The binder covers a stretch of β-sheet and adjoining loops on an ABM domain-containing protein from a Poribacteria bacterium, where aromatic and aliphatic side chains lie among charged and polar ones. All structures and binding outcomes described here are computed predictions; none has been measured.

Target sequence: MSQYGTFYVVTAKHGVRPNRLKKFLLTEWFTALQSASGCLDVELWESQRSRGRYLVCELWESQEIYLQNSEKLWNEEKKDVFEKLNLYGTIQSN

Starting minibinder, 84 residues: RSAIRAVLRAIERLALKRDDRRELRDREVRNRGGVTIRLLEERPDDVVVYRAREPAPNGSTLVVIVEVDYRTRRPTLLDVEIER

The two are predicted to dock like this:
């Protein structure tokens, strides 16, 4: 069974202070991810040249677990957290 | 697939002499994870800037610009983009 890594970029929306997005990601967003069964690790990297741009990296037990549990997390269990992200930033993913 | 940690570790594990680092400006080096790495800049005090590219199966590519301070062995993300 192979671990599965995924990533996406989150950029602060116009008028949103980068620090507010960063705080939301490190608290509510990461707490939601850490509550999902099979999520092994999450990391945040802060771009120094593009203010308010972050790289989020997730590590899951497997791709199958990721597909099942990430979808359930964001569409059901923590839908409010997912929707709240849209107040702060825009996700760009693979 | 790969995570950013694997990309950063590949950059940090480049065992390059200074002369070899300059040769990388014009070519790519692939690691086992399929990441290509190019040296963009050498600064004083053993600080080097790399660009790493990690393709995904869906055709997108993660592009990161990373500054590595070889005295501290700490990477700093300077910029990141997902192409396509």
């Amino acid at each position: 069974m192979s671990q599965y890594g995924t990533f996406y970029v989150v950029t602060a929306k116009h008028g949103v202070r980068p620090n507010r997005l960063k705080k939301f990601l490190l608290t509510e967003w990461f707490t939601a991810l850490q509550s999902a069964s099979g999520c092994l690790d999450v990391e945040l990297w802060e771009s120094q040249r593009s203010r308010g741009r972050y790289l989020v990296c997730e590590l899951w037990e497997s791709q199958e677990i990721y597909l099942q549990n990430s979808e359930k997390l964001w569409n059901e269990e923590k839908k409010d957290v997912f929707e709240k992200l849209n107040l702060y930033g825009t996700i760009q993913s693979n | 697939r790969s995570a950013i940690r694997a990309v950063l570790r590949a950059i940090e594990r480049l065992a390059l002499k200074r002369d070899d680092r300059r040769e990388l400006r014009d070519r790519e080096v692939r690691n086992r994870g399929g990441v290509t790495i190019r040296l963009l800049e050498e600064r004083p005090d053993d600080v080097v800037v790399y660009r790493a590219r990690e393709p995904a199966p869906n055709g997108s590519t993660l592009v990161v610009i990373v500054e590595v301070d070889y005295r501290t062995r700490r990477p700093t993300l300077l910029d990141v983009e997902i192409e396509r």

The binder's first helix lies against target Glu43, Trp45, Leu55 and Cys57. Its fifth strand makes backbone hydrogen bonds with the target loop at Ser47 to Arg49, then runs toward target Phe7 and Val9. This design is the initial running best.

## Round 1

Phenylalanine goes in place of binder Leu77, a fifth-strand residue that rests against target Trp45, Glu46 and Ser47 and pairs its backbone with Gln48. Predicted binding is greatly reduced. No reliable pose emerges, possibly because the rigid ring does not fit the space leucine occupies.

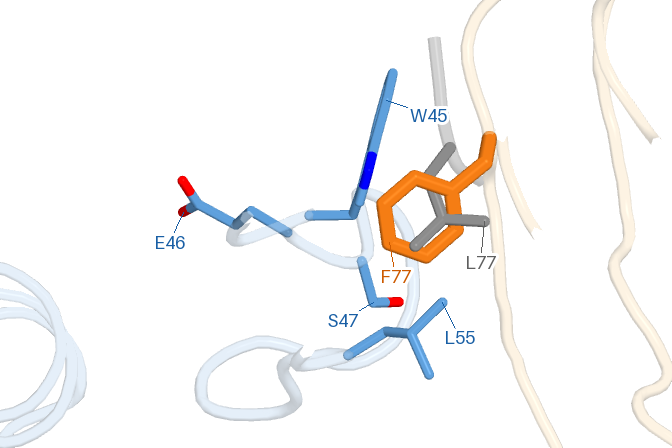
Phenylalanine (orange) in place of Leu77 (gray), with target Trp45, Glu46, Ser47 and Leu55 in blue. Here and below, any dashes link polar atoms that lie close in one sampled model; the text goes by what most predictions agree on, which may be fewer bonds.

## Round 2

Asparagine is tried in place of binder Thr76, which touches target Gln48. The variant is predicted to bind worse. Its placement is uncertain, but asparagine's low preference for β-strands may unsettle the fifth strand.

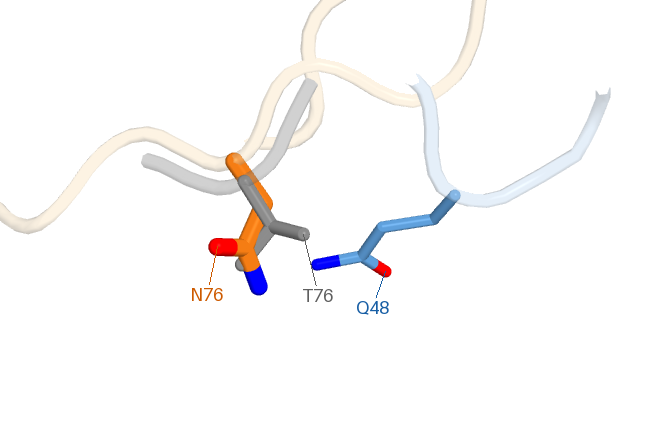
Asparagine in place of Thr76, beside target Gln48.

## Round 3

Further along that strand, histidine stands in place of binder Asp79, a hydrogen-bond partner of target Ser50. Predicted binding is weaker. The new contacts cannot be assigned; losing a negative charge near target Arg49 and Arg53 is one possible cost.

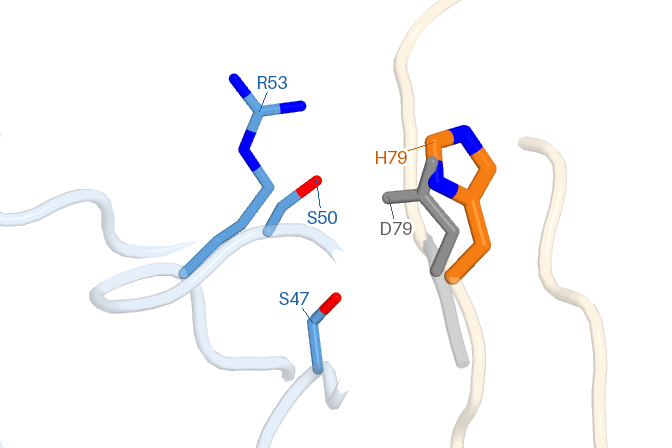
Histidine in place of Asp79, with target Ser47, Ser50 and Arg53.

## Round 4

Aspartate goes in place of binder Asn58, a loop residue that lies against target Asn94 and hydrogen-bonds to its backbone. Predicted binding is reduced, and no dependable pose results. Aspartate lacks asparagine's side-chain hydrogen-bond donor, which may matter in this design.

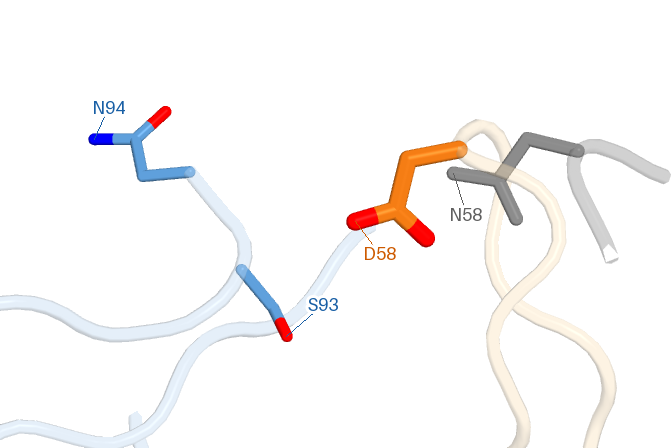
Aspartate in place of Asn58, near target Ser93 and Asn94.

## Round 5

The binder's fourth strand receives aspartate in place of Ser60, which only grazes target Asn94. This design is predicted to bind worse. Its position on the target is unresolved, and serine's marginal contact does not explain the loss.

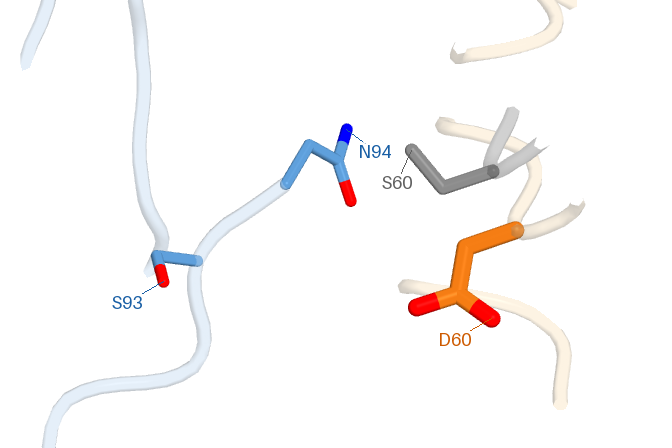
Aspartate in place of Ser60, near target Ser93 and Asn94.

## Round 6

Histidine is put in place of binder Leu78, which leans on target Arg49 while its backbone hydrogen-bonds to Ser47, Gln48 and Arg49. Predicted binding is weaker, with no trustworthy pose. A polar ring may suit the hydrocarbon stretch of the arginine less well than leucine does.

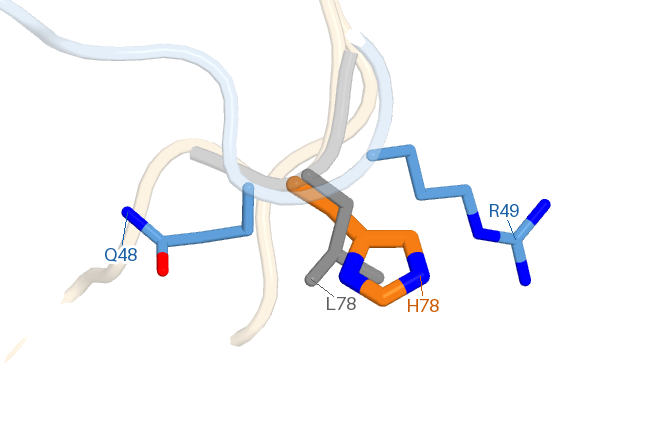
Histidine in place of Leu78, with target Gln48 and Arg49.

## Round 7

The substitution is isoleucine in place of binder Leu62, which meets target Phe7 from the fourth strand. Predicted binding is much weaker. The complex cannot be modelled with confidence, but since the two side chains are isomers, shape is the likely issue: isoleucine branches closer to the backbone.

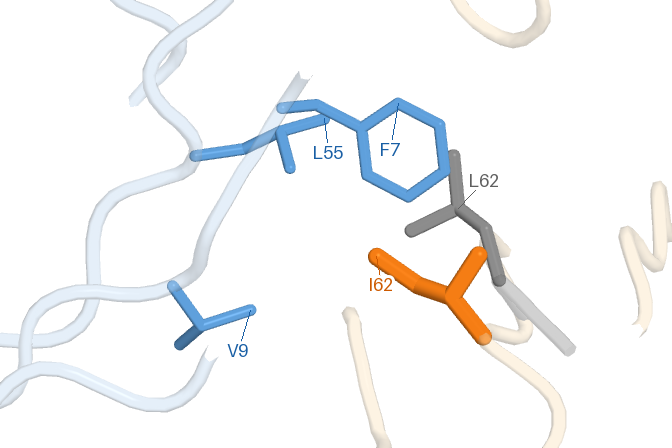
Isoleucine in place of Leu62, with target Phe7, Val9 and Leu55.

## Round 8

Valine goes in place of binder Leu78, the residue that bonds to the target loop and lies along Arg49. Predicted binding is reduced, so the starting design remains the running best. The pose is uncertain, though valine and histidine together suggest that both leucine's reach and its nonpolar character count.

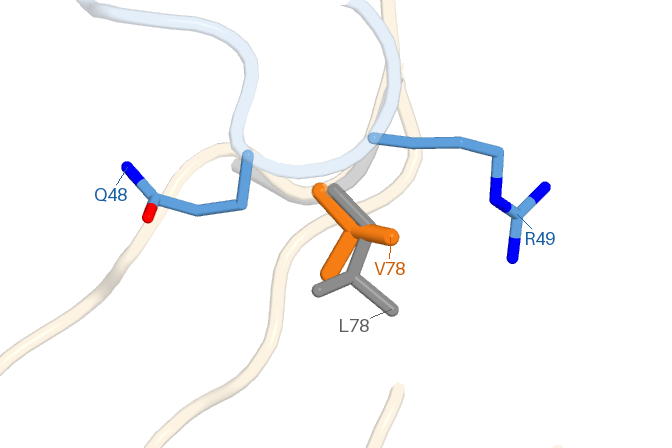
Valine in place of Leu78, with target Gln48 and Arg49.

## Round 9

Just before the first helix, threonine is tried in place of binder Ser2, which makes only glancing contact with target Gly5. Predicted binding is greatly improved, and this variant becomes the running best.

Thr2 hydrogen-bonds to target Glu43 and sits against Cys57, plausibly using its hydroxyl for the first and its added methyl for the second. Elsewhere, binder Ala56 meets target Phe7, and binder Glu81 forms a salt bridge with target Arg53. The salt bridge from binder Arg5 to target Asp41 and the hydrogen bond from binder Asp79 to target Ser50 are lost. The gain may therefore reflect a broader resettling of the binder.

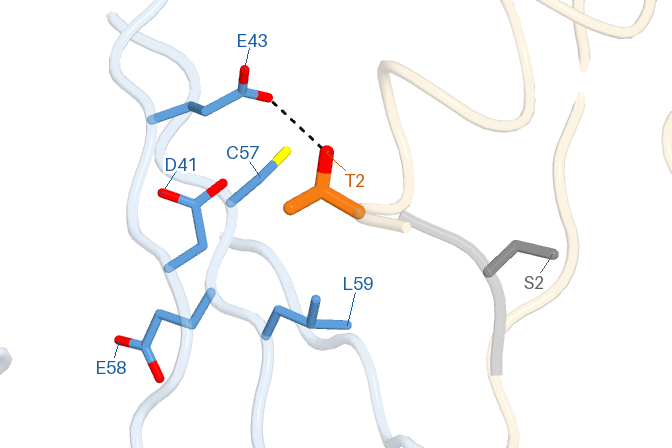
Threonine in place of Ser2, with the binders overlaid near target Asp41, Glu43, Cys57, Glu58 and Leu59.

## Round 10

Glycine stands in place of binder Asp45, a loop residue with no persistent target contact. The design is predicted to bind better and becomes the running best, retaining Thr2. Glycine has no persistent contact either, so the interface does not explain the gain; its backbone freedom might help the loop turn.

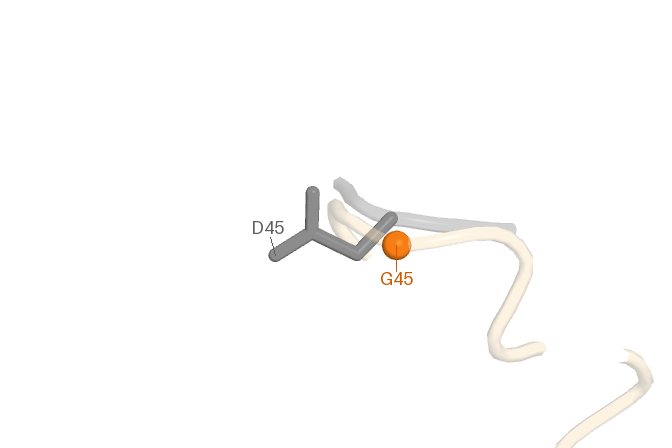
Glycine in place of Asp45, with no target residue near enough to show.

## Round 11

The third strand receives tyrosine in place of binder Glu54, which has no stable partner on the target. Predicted binding is stronger, and Tyr54 joins Thr2 and Gly45 in the running best. The new ring rests on target Phe7, while binder Arg1 gains a backbone hydrogen bond to target Gln3. Aromatic packing probably covers the phenylalanine in a way that charged glutamate cannot.

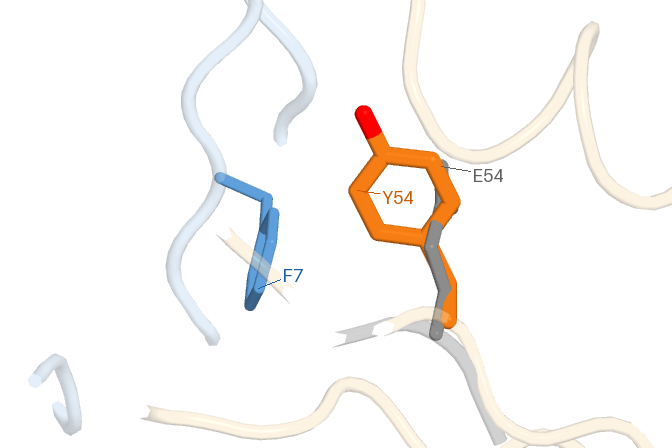
Tyrosine in place of Glu54, beside target Phe7.

## Round 12

Tryptophan goes in place of binder Ile82, a fifth-strand residue nestled among target Phe7, Tyr8, Val9 and Ser93. The variant is predicted to bind far worse. No convincing pose is found, and the indole is probably too bulky for this site.

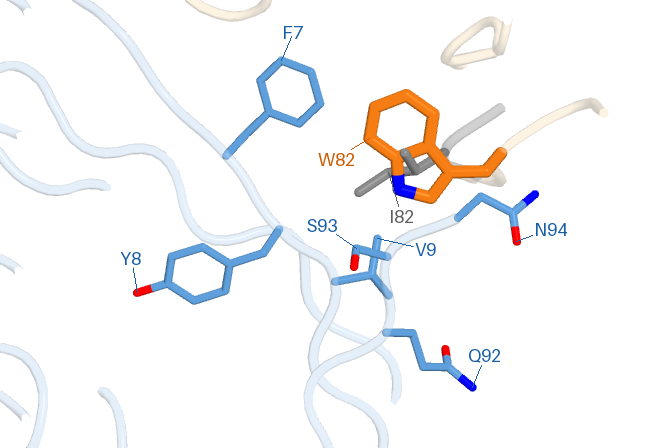
Tryptophan in place of Ile82, with target Phe7, Tyr8, Val9 and Gln92 to Asn94.

## Round 13

Arginine is tried in place of binder Thr76, the neighbour of target Gln48. Predicted binding is essentially unchanged, and the running best keeps threonine. Arginine preserves the Gln48 contact, which binder Leu78 now shares. It suits a strand better than asparagine does, a possible reason for the contrast with round 2, although the surrounding design also differs.

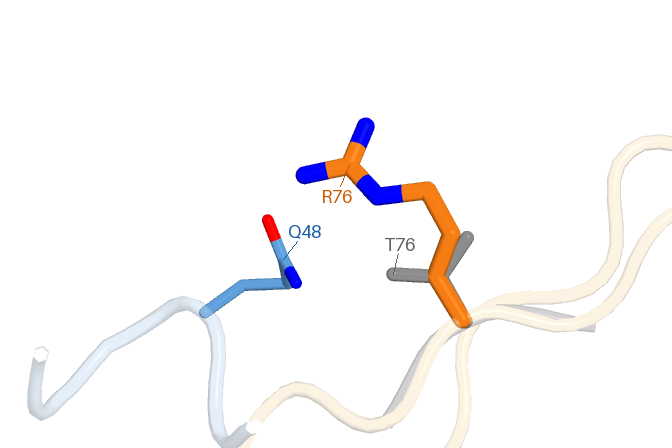
Arginine in place of Thr76, beside target Gln48.

## Round 14

Lysine is put in place of binder Leu77, which still contacts target Trp45, Glu46 and Ser47 and bonds to the Gln48 backbone. Predicted binding is sharply reduced, and the binder cannot be placed reliably. Burying a charge here is probably costly; taken with phenylalanine, the result suggests a need for a nonpolar side chain of leucine's size.

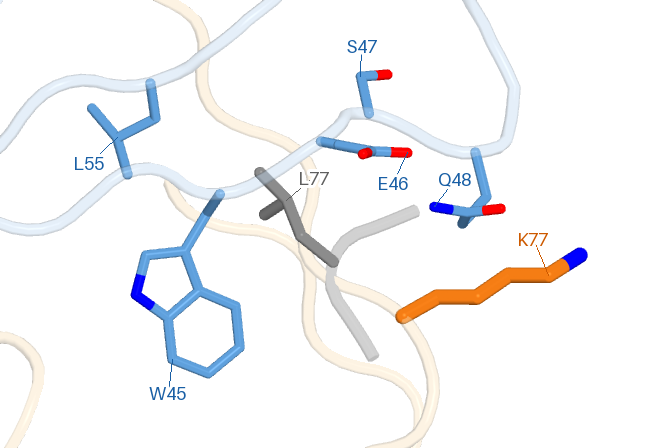
Lysine in place of Leu77, with the binders overlaid near target Trp45 to Gln48 and Leu55.

## Round 15

Methionine goes in place of binder Ala56, which touches target Phe7 from the third strand. Predicted binding is far weaker. Methionine keeps that contact and reaches target Asn94, but binder Arg1, Ser60 and Leu62 lose their contacts with target Gln3, Asn94 and Leu55, respectively. Although binder Asp79 regains its bond to target Ser50 and binder Val80 settles against target Arg53, the longer side chain may push the binder out of a better fit.

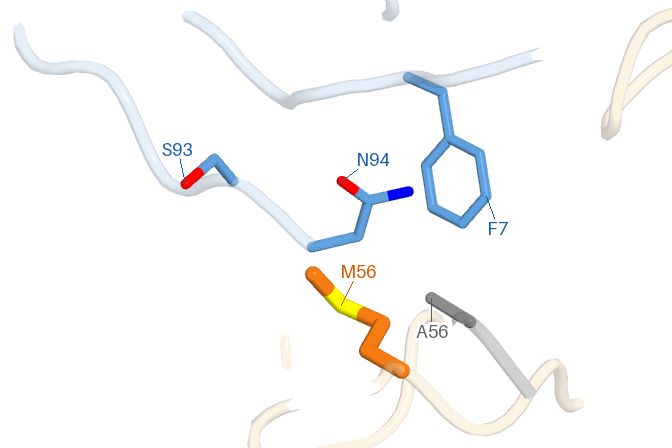
Methionine in place of Ala56, with the binders overlaid near target Phe7, Ser93 and Asn94.

## Round 16

Leucine stands in place of binder Tyr54, which lies on target Phe7. This design is predicted to bind much worse. Leucine also touches Phe7, but binder Arg1 loses its bond to target Gln3 and binder Ile82 parts from target Tyr8. Nonpolar contact alone appears insufficient, and tyrosine's flat ring or longer reach may be what matters.

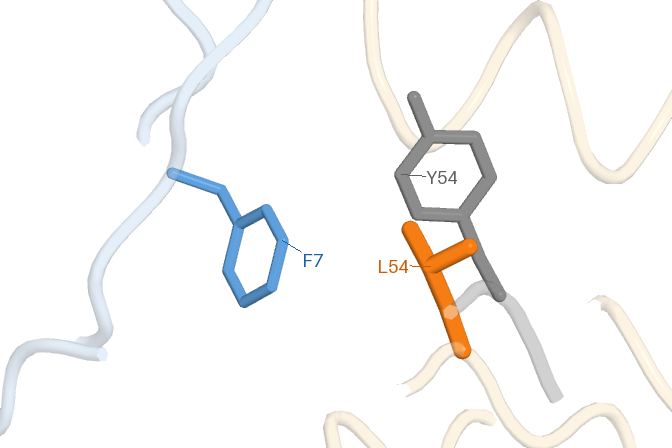
Leucine in place of Tyr54, beside target Phe7.

## Round 17

Aspartate is tried in place of binder Asn58, now in the running best from round 11, where the asparagine touches and hydrogen-bonds to target Asn94. Predicted binding is about the same, and asparagine stays. Aspartate retains a hydrogen bond to Asn94 without the packing. The contrast with round 4 suggests that the intervening substitutions make the interface less dependent on this amide.

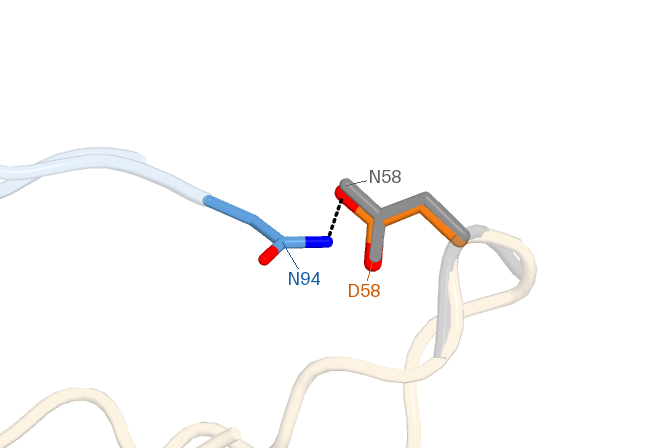
Aspartate in place of Asn58, beside target Asn94.

## The resulting design

The overall best design comes from round 11, with threonine in place of Ser2, glycine in place of Asp45 and tyrosine in place of Glu54. It is predicted to bind far better than the start, and its interface is modelled with confidence.

Final sequence: RTAIRAVLRAIERLALKRDDRRELRDREVRNRGGVTIRLLEERPGDVVVYRARYPAPNGSTLVVIVEVDYRTRRPTLLDVEIER

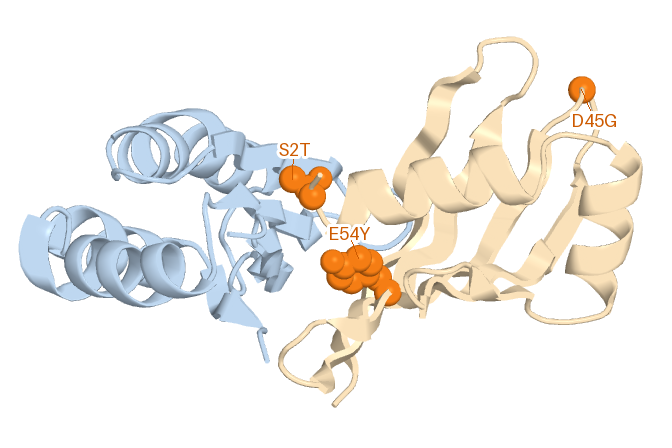
The whole final complex, with the target pale blue, the binder pale orange and side chains that differ from the start as orange spheres.

## What this target wants

The predictions favor a binder whose fifth strand hydrogen-bonds through its backbone to the target's Ser47 to Arg49 loop and carries closely fitted aliphatic side chains: leucine at 77 and 78 and isoleucine at 82. Around target Phe7, they favor tyrosine at binder position 54, a small alanine at 56 and leucine at 62. Threonine at binder position 2 suits target Glu43 and Cys57, and glycine is preferred to aspartate at 45, away from the interface. Binder Ile4, Leu8, Pro75 and Val80 add nonpolar cover around target Trp45 and Leu55, though no substitution tests them, while binder Arg5, Asp79 and Glu81 supply salt bridges.

In the improved design, arginine at binder position 76 and aspartate at 58 are tolerated without gain. In the starting design, the predictions disfavor asparagine at 76, aspartate at 58 or 60, histidine at 78 or 79, and valine at 78. The substitutions most worth avoiding, by predicted binding, add bulk at 56, 77 or 82, put a charge at 77, move the branch at 62 or exchange the ring at 54 for leucine.